Biochemist: The target is PhoH-like protein: MTQERIDLANKFVDLILPRLVTQHADAISTNLDGLRLMLNRTDDPRIRADLEASANKLEKFLQVDTQEALHKIMVEGFSKEFTVKELKELIHQEEMNIRVQAVASSMEAAIEKLLQ

The starting antibody Fv, numbered sequentially along each chain, is: VH: EVQLQESGPSLVKPSQTLSLTCSVTGDSVSDGSWSWIRKFPGNKLEYMGYISFSGRSKYHPSLKSRISITRDTSKNQYYLQLNSVTTEDTATYYCARGQLDYWGQGTSVTVSS VL: DIVLTQSPATLSVTPGDSVSLSCRASQSISSRLHWYQQKSHESPRLLIKYATTLESGIPSRFSGSGSGTDFTLSINSVETEDFGMYFCQQSVGLLLTFGGGTKLEIK

Folding the sequences together gives this model.
Amino acid sequence: MTQERIDLANKFVDLILPRLVTQHADAISTNLDGLRLMLNRTDDPRIRADLEASANKLEKFLQVDTQEALHKIMVEGFSKEFTVKELKELIHQEEMNIRVQAVASSMEAAIEKLLQ
Amino acid sequence: EVQLQESGPSLVKPSQTLSLTCSVTGDSVSDGSWSWIRKFPGNKLEYMGYISFSGRSKYHPSLKSRISITRDTSKNQYYLQLNSVTTEDTATYYCARGQLDYWGQGTSVTVSS
Amino acid sequence: DIVLTQSPATLSVTPGDSVSLSCRASQSISSRLHWYQQKSHESPRLLIKYATTLESGIPSRFSGSGSGTDFTLSINSVETEDFGMYFCQQSVGLLLTFGGGTKLEIK
């Protein structure tokens, strides 16, 4: 039973985490671009060292190891918070949402084709 | 310094399983993510998948039914198994640290009758 | 899947020339594009990370630019040791993909 909850939590997190990572990664990349611009405009070694440390921390959030650590934390959270029945329901809801998004994307492509 | 070394057979027959070992020194397999990449004749690179610090593996969808990446942390090694190989699996196989900053030297594998 | 298209496939130059190699993504990848060099009989070597950041130990004649879908690797005054293959690689997802490569060869 506990292993089934973990397996279902893994499946659910595999469905949602890529979308969440994409959303956060875009924000982090924007912040990195800003830090790199400030580095280009600053010659002070102390300020540069602080900016470089900040950039390194943000780059680390984009790495595979950090995303795997987040995956583990989320699996633990969902497996503790939700029952087997609830996890199955969450998975079904997300699978349906993915199907809705696929239809929406096909409709957008068809509309663009009609508009040339 | 981190070093990776591939080992395994250079010739495998069609329908058999390709098994490769990556031996790691200068870093711990349990402390990061570790990848397999292959380069086909014609210089195309394909990322095959990885195993994470927690032992969880993720695979390229085109390989998902045939691939297994595992590890033995006591030996500081991780492994590639590719089942049901065909001549299209002929390639140079590389192991690499998850950031792809350190690579092994590569091992050439030919799939032929 | 995100497709990375590199051009040209082959670039023939004389040492001392300055060159630019192109990589295009099928959709925006922000700055999550990395460049690798692979010489004959060697393993790939990371040159540029996150589109513009030079990896430690890489000569300053290498530089990267671009964001979104269009990326460029530039080599200012090509040296004989620079001939080989160059690959771009994206890291938007956990399953990475590579471009088809550009061969830089002596004219």

Structural biologist: All structures and binding outcomes here are computed predictions, and none comes from an experiment.

Biochemist: What happens in the first round, with VH arginine 56 to asparagine and VL tyrosine 50 to leucine?

Structural biologist: VH Arg56 forms salt bridges with the target's Asp14 and Glu68 and hydrogen-bonds to its His71, while VL Tyr50 rests against its Glu59. Predicted affinity falls, so the starting design remains the incumbent. The variant cannot be placed reliably. Losing the salt bridges probably hurts, though either mutation could be responsible.

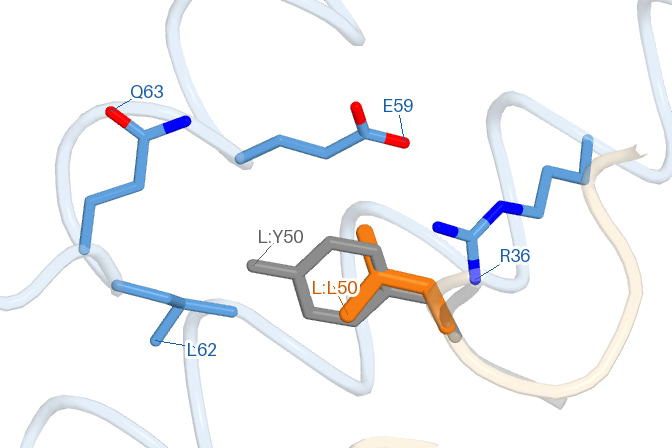
VL tyrosine 50 to leucine, overlaid on the earlier pose near target Arg36, Glu59, Leu62 and Gln63, with the old side chain gray, the new orange and target residues blue. Here and below, any dashes link polar atoms that lie close in one sampled model; the text follows the consensus of the predictions, so the two can differ.

Biochemist: What about VH glycine 98 to alanine?

Structural biologist: This CDR-H3 glycine has no consistent target contact. Computed binding goes up, making this the incumbent. The new methyl group meets the target's Val64, probably filling a small hydrophobic gap, and VL Tyr50 gains contact with the target's Arg36.

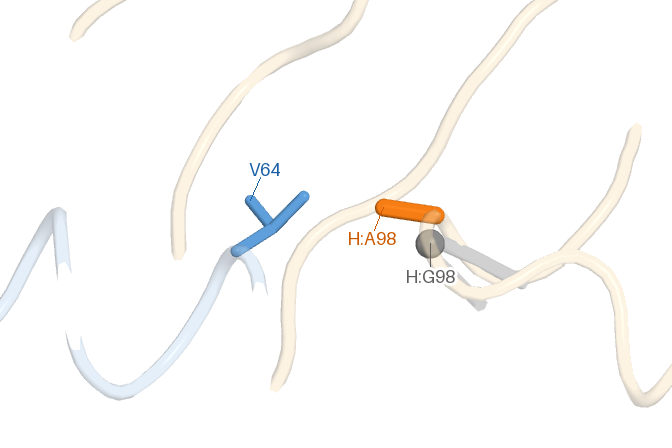
VH glycine 98 to alanine, beside target Val64.

Biochemist: And VL threonine 53 to serine?

Structural biologist: VL Thr53 hydrogen-bonds to the target's Arg36. Predicted affinity holds level, and the incumbent stays. Serine keeps the hydroxyl and the bond, so the methyl seems dispensable. Other contacts shift without net benefit: VL Tyr50 leaves Arg36, while VL Ser30, Arg32 and Lys49 reach the target's Asp26, Ala25 and Glu59, respectively.

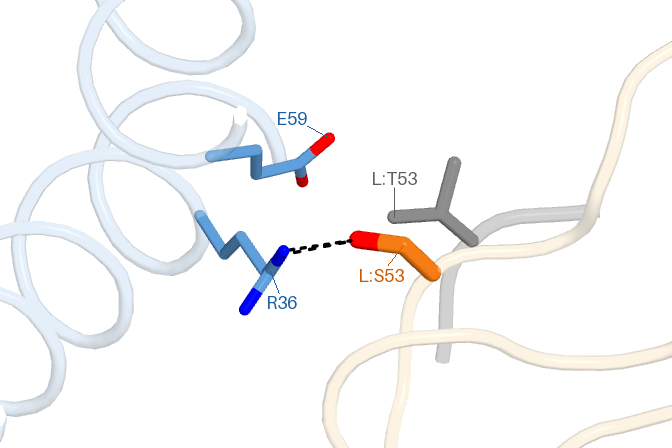
VL threonine 53 to serine, near target Arg36 and Glu59.

Biochemist: How about VL arginine 32 to methionine with VL leucine 94 to aspartate?

Structural biologist: VL Arg32 lies against the target's Leu62, and VL Leu94 against its Val64 and Gln67. The pair brings a predicted loss and is dropped. No dependable binding geometry emerges. Removing a positive charge and adding a negative one may both suit this acidic surface poorly.

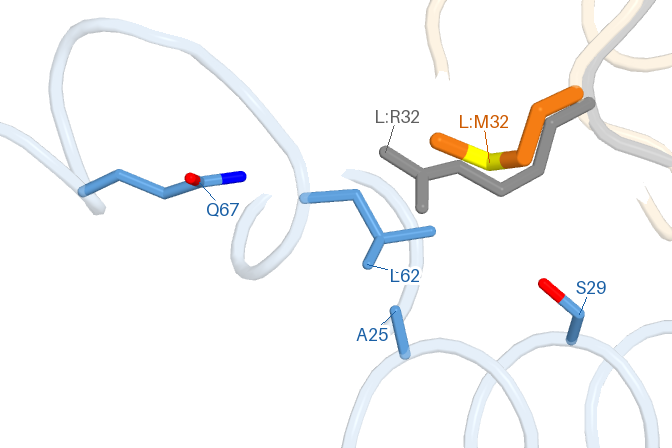
VL arginine 32 to methionine, overlaid on the earlier pose near target Ala25, Ser29, Leu62 and Gln67.

Biochemist: What does VH serine 33 to alanine do?

Structural biologist: This CDR-H1 serine hydrogen-bonds to the target's Asp65 through both backbone and side chain. Computed binding goes down sharply, and serine stays. The complex becomes uncertain with only a hydroxyl removed, suggesting that this group anchors the Asp65 carboxylate.

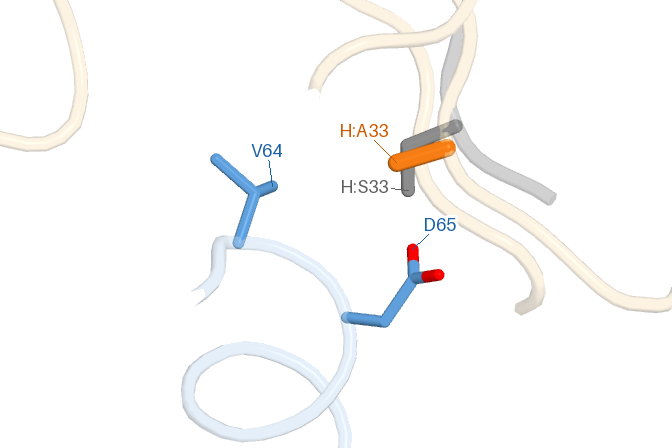
VH serine 33 to alanine, beside target Val64 and Asp65.

Biochemist: And VH tyrosine 50 to arginine with VH serine 54 to asparagine?

Structural biologist: VH Tyr50 covers the target's Val64 and hydrogen-bonds to its Glu68, which VH Ser54 only grazes. A large predicted loss rules the pair out, and no pose is trustworthy. Arginine might complement Glu68, but probably cannot replace a ring lying against valine. The asparagine could also contribute.

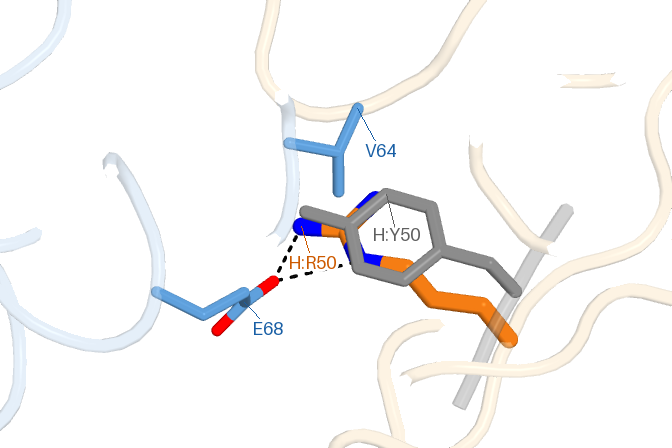
VH tyrosine 50 to arginine, beside target Val64 and Glu68.

Biochemist: What about VH arginine 56 to serine, alone?

Structural biologist: That arginine bridges the target's Asp14 and Glu68 and leans on its His71. Predicted affinity falls steeply, so the incumbent stands. The variant has no reliable placement. Serine, like asparagine earlier, is short and neutral, so this site apparently needs reach and positive charge.

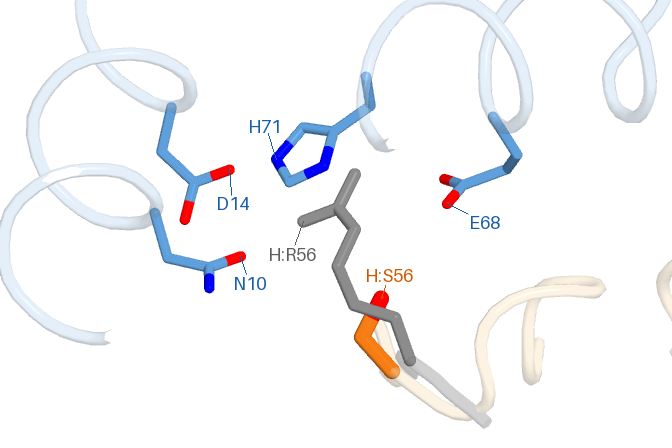
VH arginine 56 to serine, overlaid on the earlier pose near target Asn10, Asp14, Glu68 and His71.

Biochemist: Suppose we combine VH glutamine 99 to aspartate, VL threonine 53 to serine and VL valine 92 to arginine?

Structural biologist: VH Gln99 skims the target's Gln63 and Asp65, VL Thr53 bonds to its Arg36, and VL Val92 makes no lasting contact. The result is a predicted gain, and all three enter the incumbent. VH Asp99 nestles against the target's Gln63 and Val64, hydrogen-bonding to the Val64 backbone, while VL Arg92 forms a salt bridge with its Asp26. VL Ser53 touches Arg36 without the bond, and VL Tyr50 loses that contact. Since the serine alone made no difference, the new charged residues are likelier contributors.

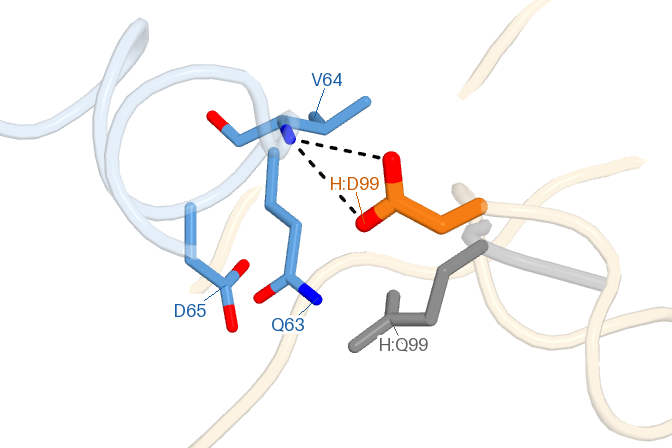
VH glutamine 99 to aspartate, beside target Gln63, Val64 and Asp65.

Biochemist: How do VH phenylalanine 53 to leucine, VH alanine 98 to lysine and VL arginine 32 to glycine fare together?

Structural biologist: VH Phe53 spans the target's Asp65, Glu68 and Ala69, and VH Ala98 meets its Val64. VL Arg32 touches its Ala25 and Leu62 and pairs with its Asp26. Computed binding drops heavily, and none is kept. With no credible pose, a lost ring, a crowding lysine and a lost salt bridge are all possible causes.

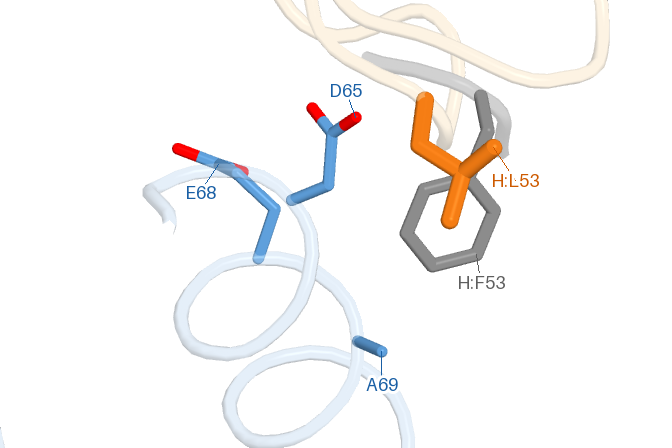
VH phenylalanine 53 to leucine, beside target Asp65, Glu68 and Ala69.

Biochemist: And VH aspartate 31 to phenylalanine with VL serine 30 to glycine?

Structural biologist: VH Asp31 brushes the target's Asp65, and VL Ser30 hydrogen-bonds to its Asp26. Predicted affinity falls, leaving the incumbent in place. The phenylalanine stays marginal, and the glycine loses steady contact. Giving up the Asp26 contact for nothing in return may explain it.

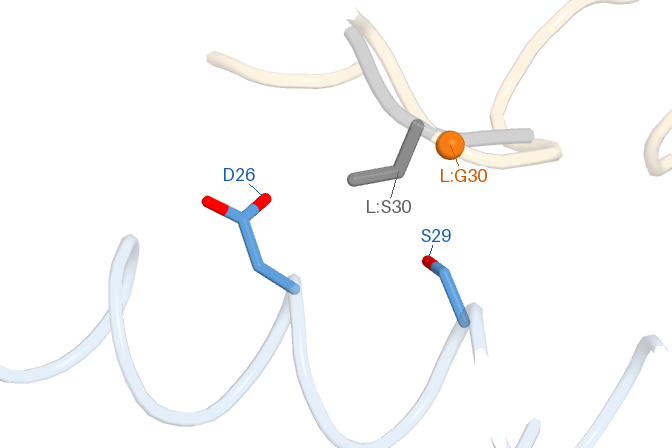
VL serine 30 to glycine, near target Asp26 and Ser29.

Biochemist: What comes of VH glycine 32 to lysine with VH aspartate 99 to asparagine?

Structural biologist: VH Gly32 hardly reaches the target's Asp65, while VH Asp99 contacts its Gln63 and bonds to its Val64 backbone. Computed binding is essentially unchanged, so neither is adopted. Lysine forms no salt bridge, and asparagine retains only Gln63. Either the backbone bond matters little, or the lysine's charge offsets its loss.

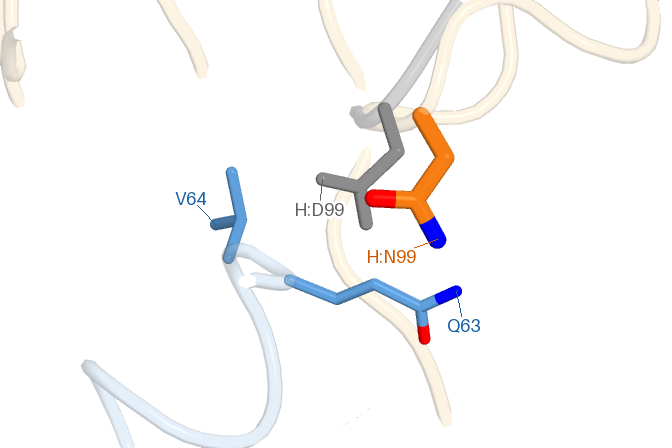
VH aspartate 99 to asparagine, beside target Gln63 and Val64.

Biochemist: What about VH serine 33 to histidine with VL arginine 92 to lysine?

Structural biologist: The serine bonds to the target's Asp65, and the arginine pairs with its Asp26. The predicted loss is large, and both are discarded. The binding mode is unresolved. Histidine probably cannot reproduce the small hydroxyl's geometry, and the lysine's effect cannot be separated out.

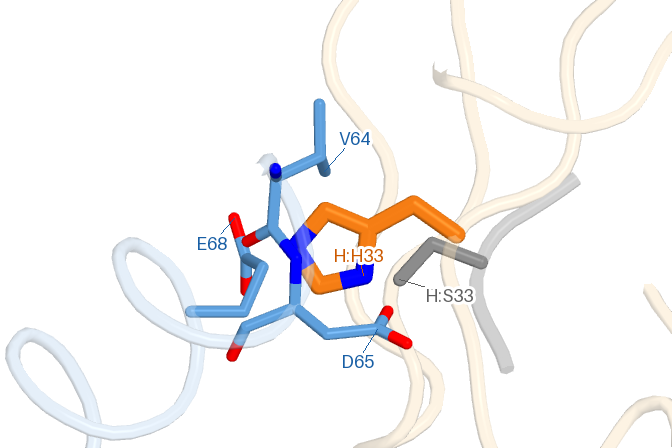
VH serine 33 to histidine, overlaid on the earlier pose near target Val64, Asp65 and Glu68.

Biochemist: And VH serine 33 to leucine with VL serine 31 to proline?

Structural biologist: These serines hydrogen-bond to the target's Asp65 and Asp33, respectively. Computed binding goes far down, so both serines stay. No convincing complex forms. Neither new side chain can donate a hydrogen bond, and proline may also distort CDR-L1.

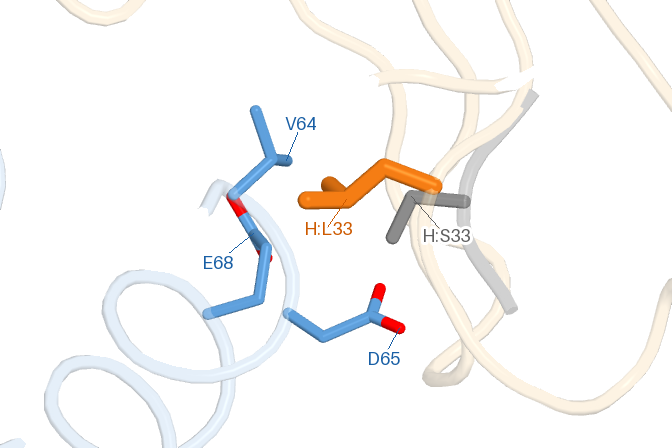
VH serine 33 to leucine, overlaid on the earlier pose near target Val64, Asp65 and Glu68.

Biochemist: How about VH glycine 32 to arginine with VH serine 52 to alanine?

Structural biologist: The glycine sits at the fringe of the target's Asp65, and the serine hydrogen-bonds to its Glu68. Predicted affinity rises, giving a new incumbent. VH Arg32 makes a salt bridge with Asp65, which lysine did not, perhaps because a guanidinium group fits the carboxylate better. VH Ala52 still touches Glu68 without the bond. The bridge plausibly helps, but neither mutation appears alone.

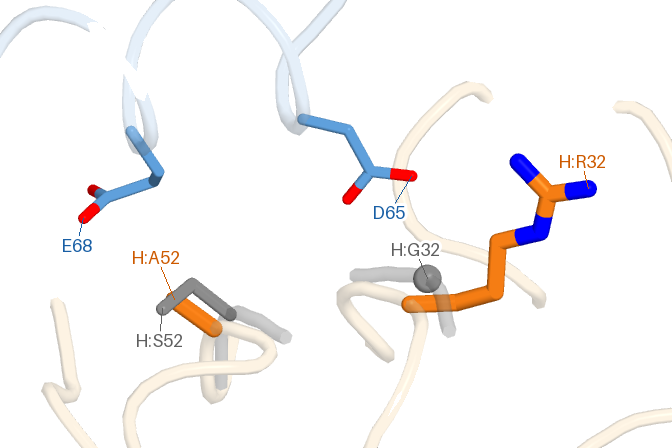
VH serine 52 to alanine and glycine 32 to arginine, beside target Asp65 and Glu68.

Biochemist: What follows from VH serine 33 to phenylalanine with VH aspartate 99 to asparagine?

Structural biologist: The serine holds the target's Asp65, and the aspartate its Gln63 and Val64. Predicted affinity plunges, and the incumbent stands. The pose is again doubtful. Asparagine was tolerated earlier, so suspicion falls on phenylalanine: every replacement of VH Ser33, small or bulky, accompanies a large predicted loss.

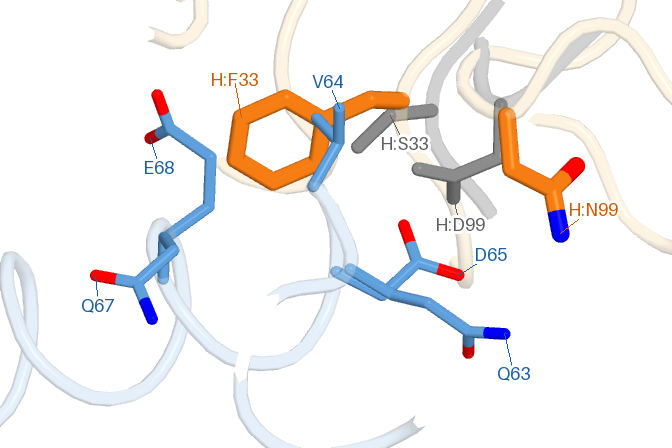
VH serine 33 to phenylalanine and aspartate 99 to asparagine, overlaid on the earlier pose near target Gln63, Val64, Asp65, Gln67 and Glu68.

Biochemist: And VH aspartate 99 to asparagine, VL threonine 52 to serine and VL leucine 94 to glutamine?

Structural biologist: VH Asp99 engages the target's Gln63 and Val64, VL Thr52 grazes its Arg36, and VL Leu94 meets its Val64 and Gln67. Computed binding stays about level, so the incumbent is retained. Asparagine only brushes Gln63, serine remains peripheral, and glutamine shifts to the target's Pro18. These positions seem fairly tolerant, although the contacts do not explain why the losses cost so little.

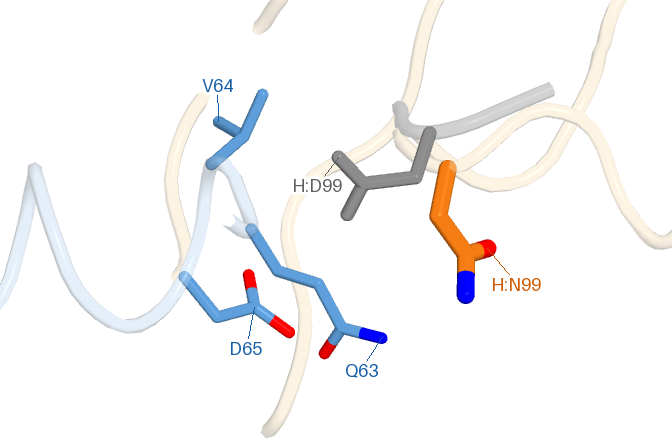
VH aspartate 99 to asparagine, near target Gln63, Val64 and Asp65.

Biochemist: What about VL serine 30 to valine with VL leucine 96 to phenylalanine?

Structural biologist: VL Ser30 now only skirts the target's Asp26 and Ser29, and VL Leu96 has no regular contact. This is a predicted gain, and the pair joins the incumbent. Valine sits against Asp26 and Ser29, while phenylalanine just reaches the target's Val64. Valine may fill space that glycine left empty, though either mutation could carry the gain.

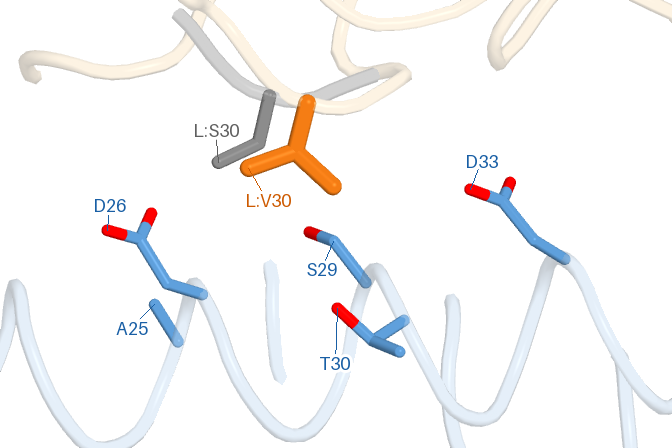
VL serine 30 to valine, near target Ala25, Asp26, Ser29, Thr30 and Asp33.

Biochemist: Which design is best overall?

Structural biologist: That incumbent, with predicted affinity far above the start and a moderately confident interface. It carries new VH Arg32, Ala52, Ala98 and Asp99, and VL Val30, Ser53, Arg92 and Phe96: VH: EVQLQESGPSLVKPSQTLSLTCSVTGDSVSDRSWSWIRKFPGNKLEYMGYIAFSGRSKYHPSLKSRISITRDTSKNQYYLQLNSVTTEDTATYYCARADLDYWGQGTSVTVSS VL: DIVLTQSPATLSVTPGDSVSLSCRASQSIVSRLHWYQQKSHESPRLLIKYATSLESGIPSRFSGSGSGTDFTLSINSVETEDFGMYFCQQSRGLLFTFGGGTKLEIK

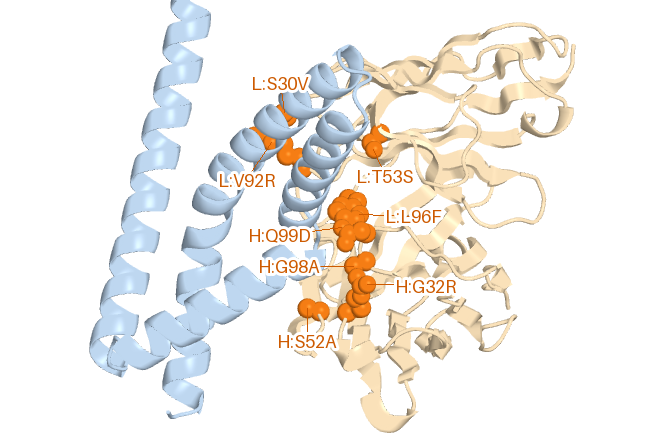
The final complex, with the target pale blue, the binder pale orange and side chains that differ from the start as orange spheres.

Biochemist: What does this target want from a binder?

Structural biologist: The predictions favor positive charges and hydrogen-bond donors facing its acidic helices. The clearest requirements are VH Ser33's small hydroxyl at target Asp65 and VH Arg56's long, charged side chain at target Asp14 and Glu68. VH Arg32 adds a salt bridge to Asp65, and VL Arg32 and Arg92 pair with target Asp26, though their individual worth is less certain.

They also favor close nonpolar contact: VH Ala98's methyl and VH Tyr50's ring at target Val64, VH Phe53's ring over target Glu68 and Ala69, and perhaps VL Val30 at target Ser29. VH 99 and VL 53 allow conservative changes.

Avoid replacing VH Ser33 or shortening VH Arg56. On weaker evidence from combined mutations, also avoid stripping the charge from VL Arg32, removing the interface's aromatic rings, or putting charges at VH 50, VH 98 or VL 94, beside the target's Val64.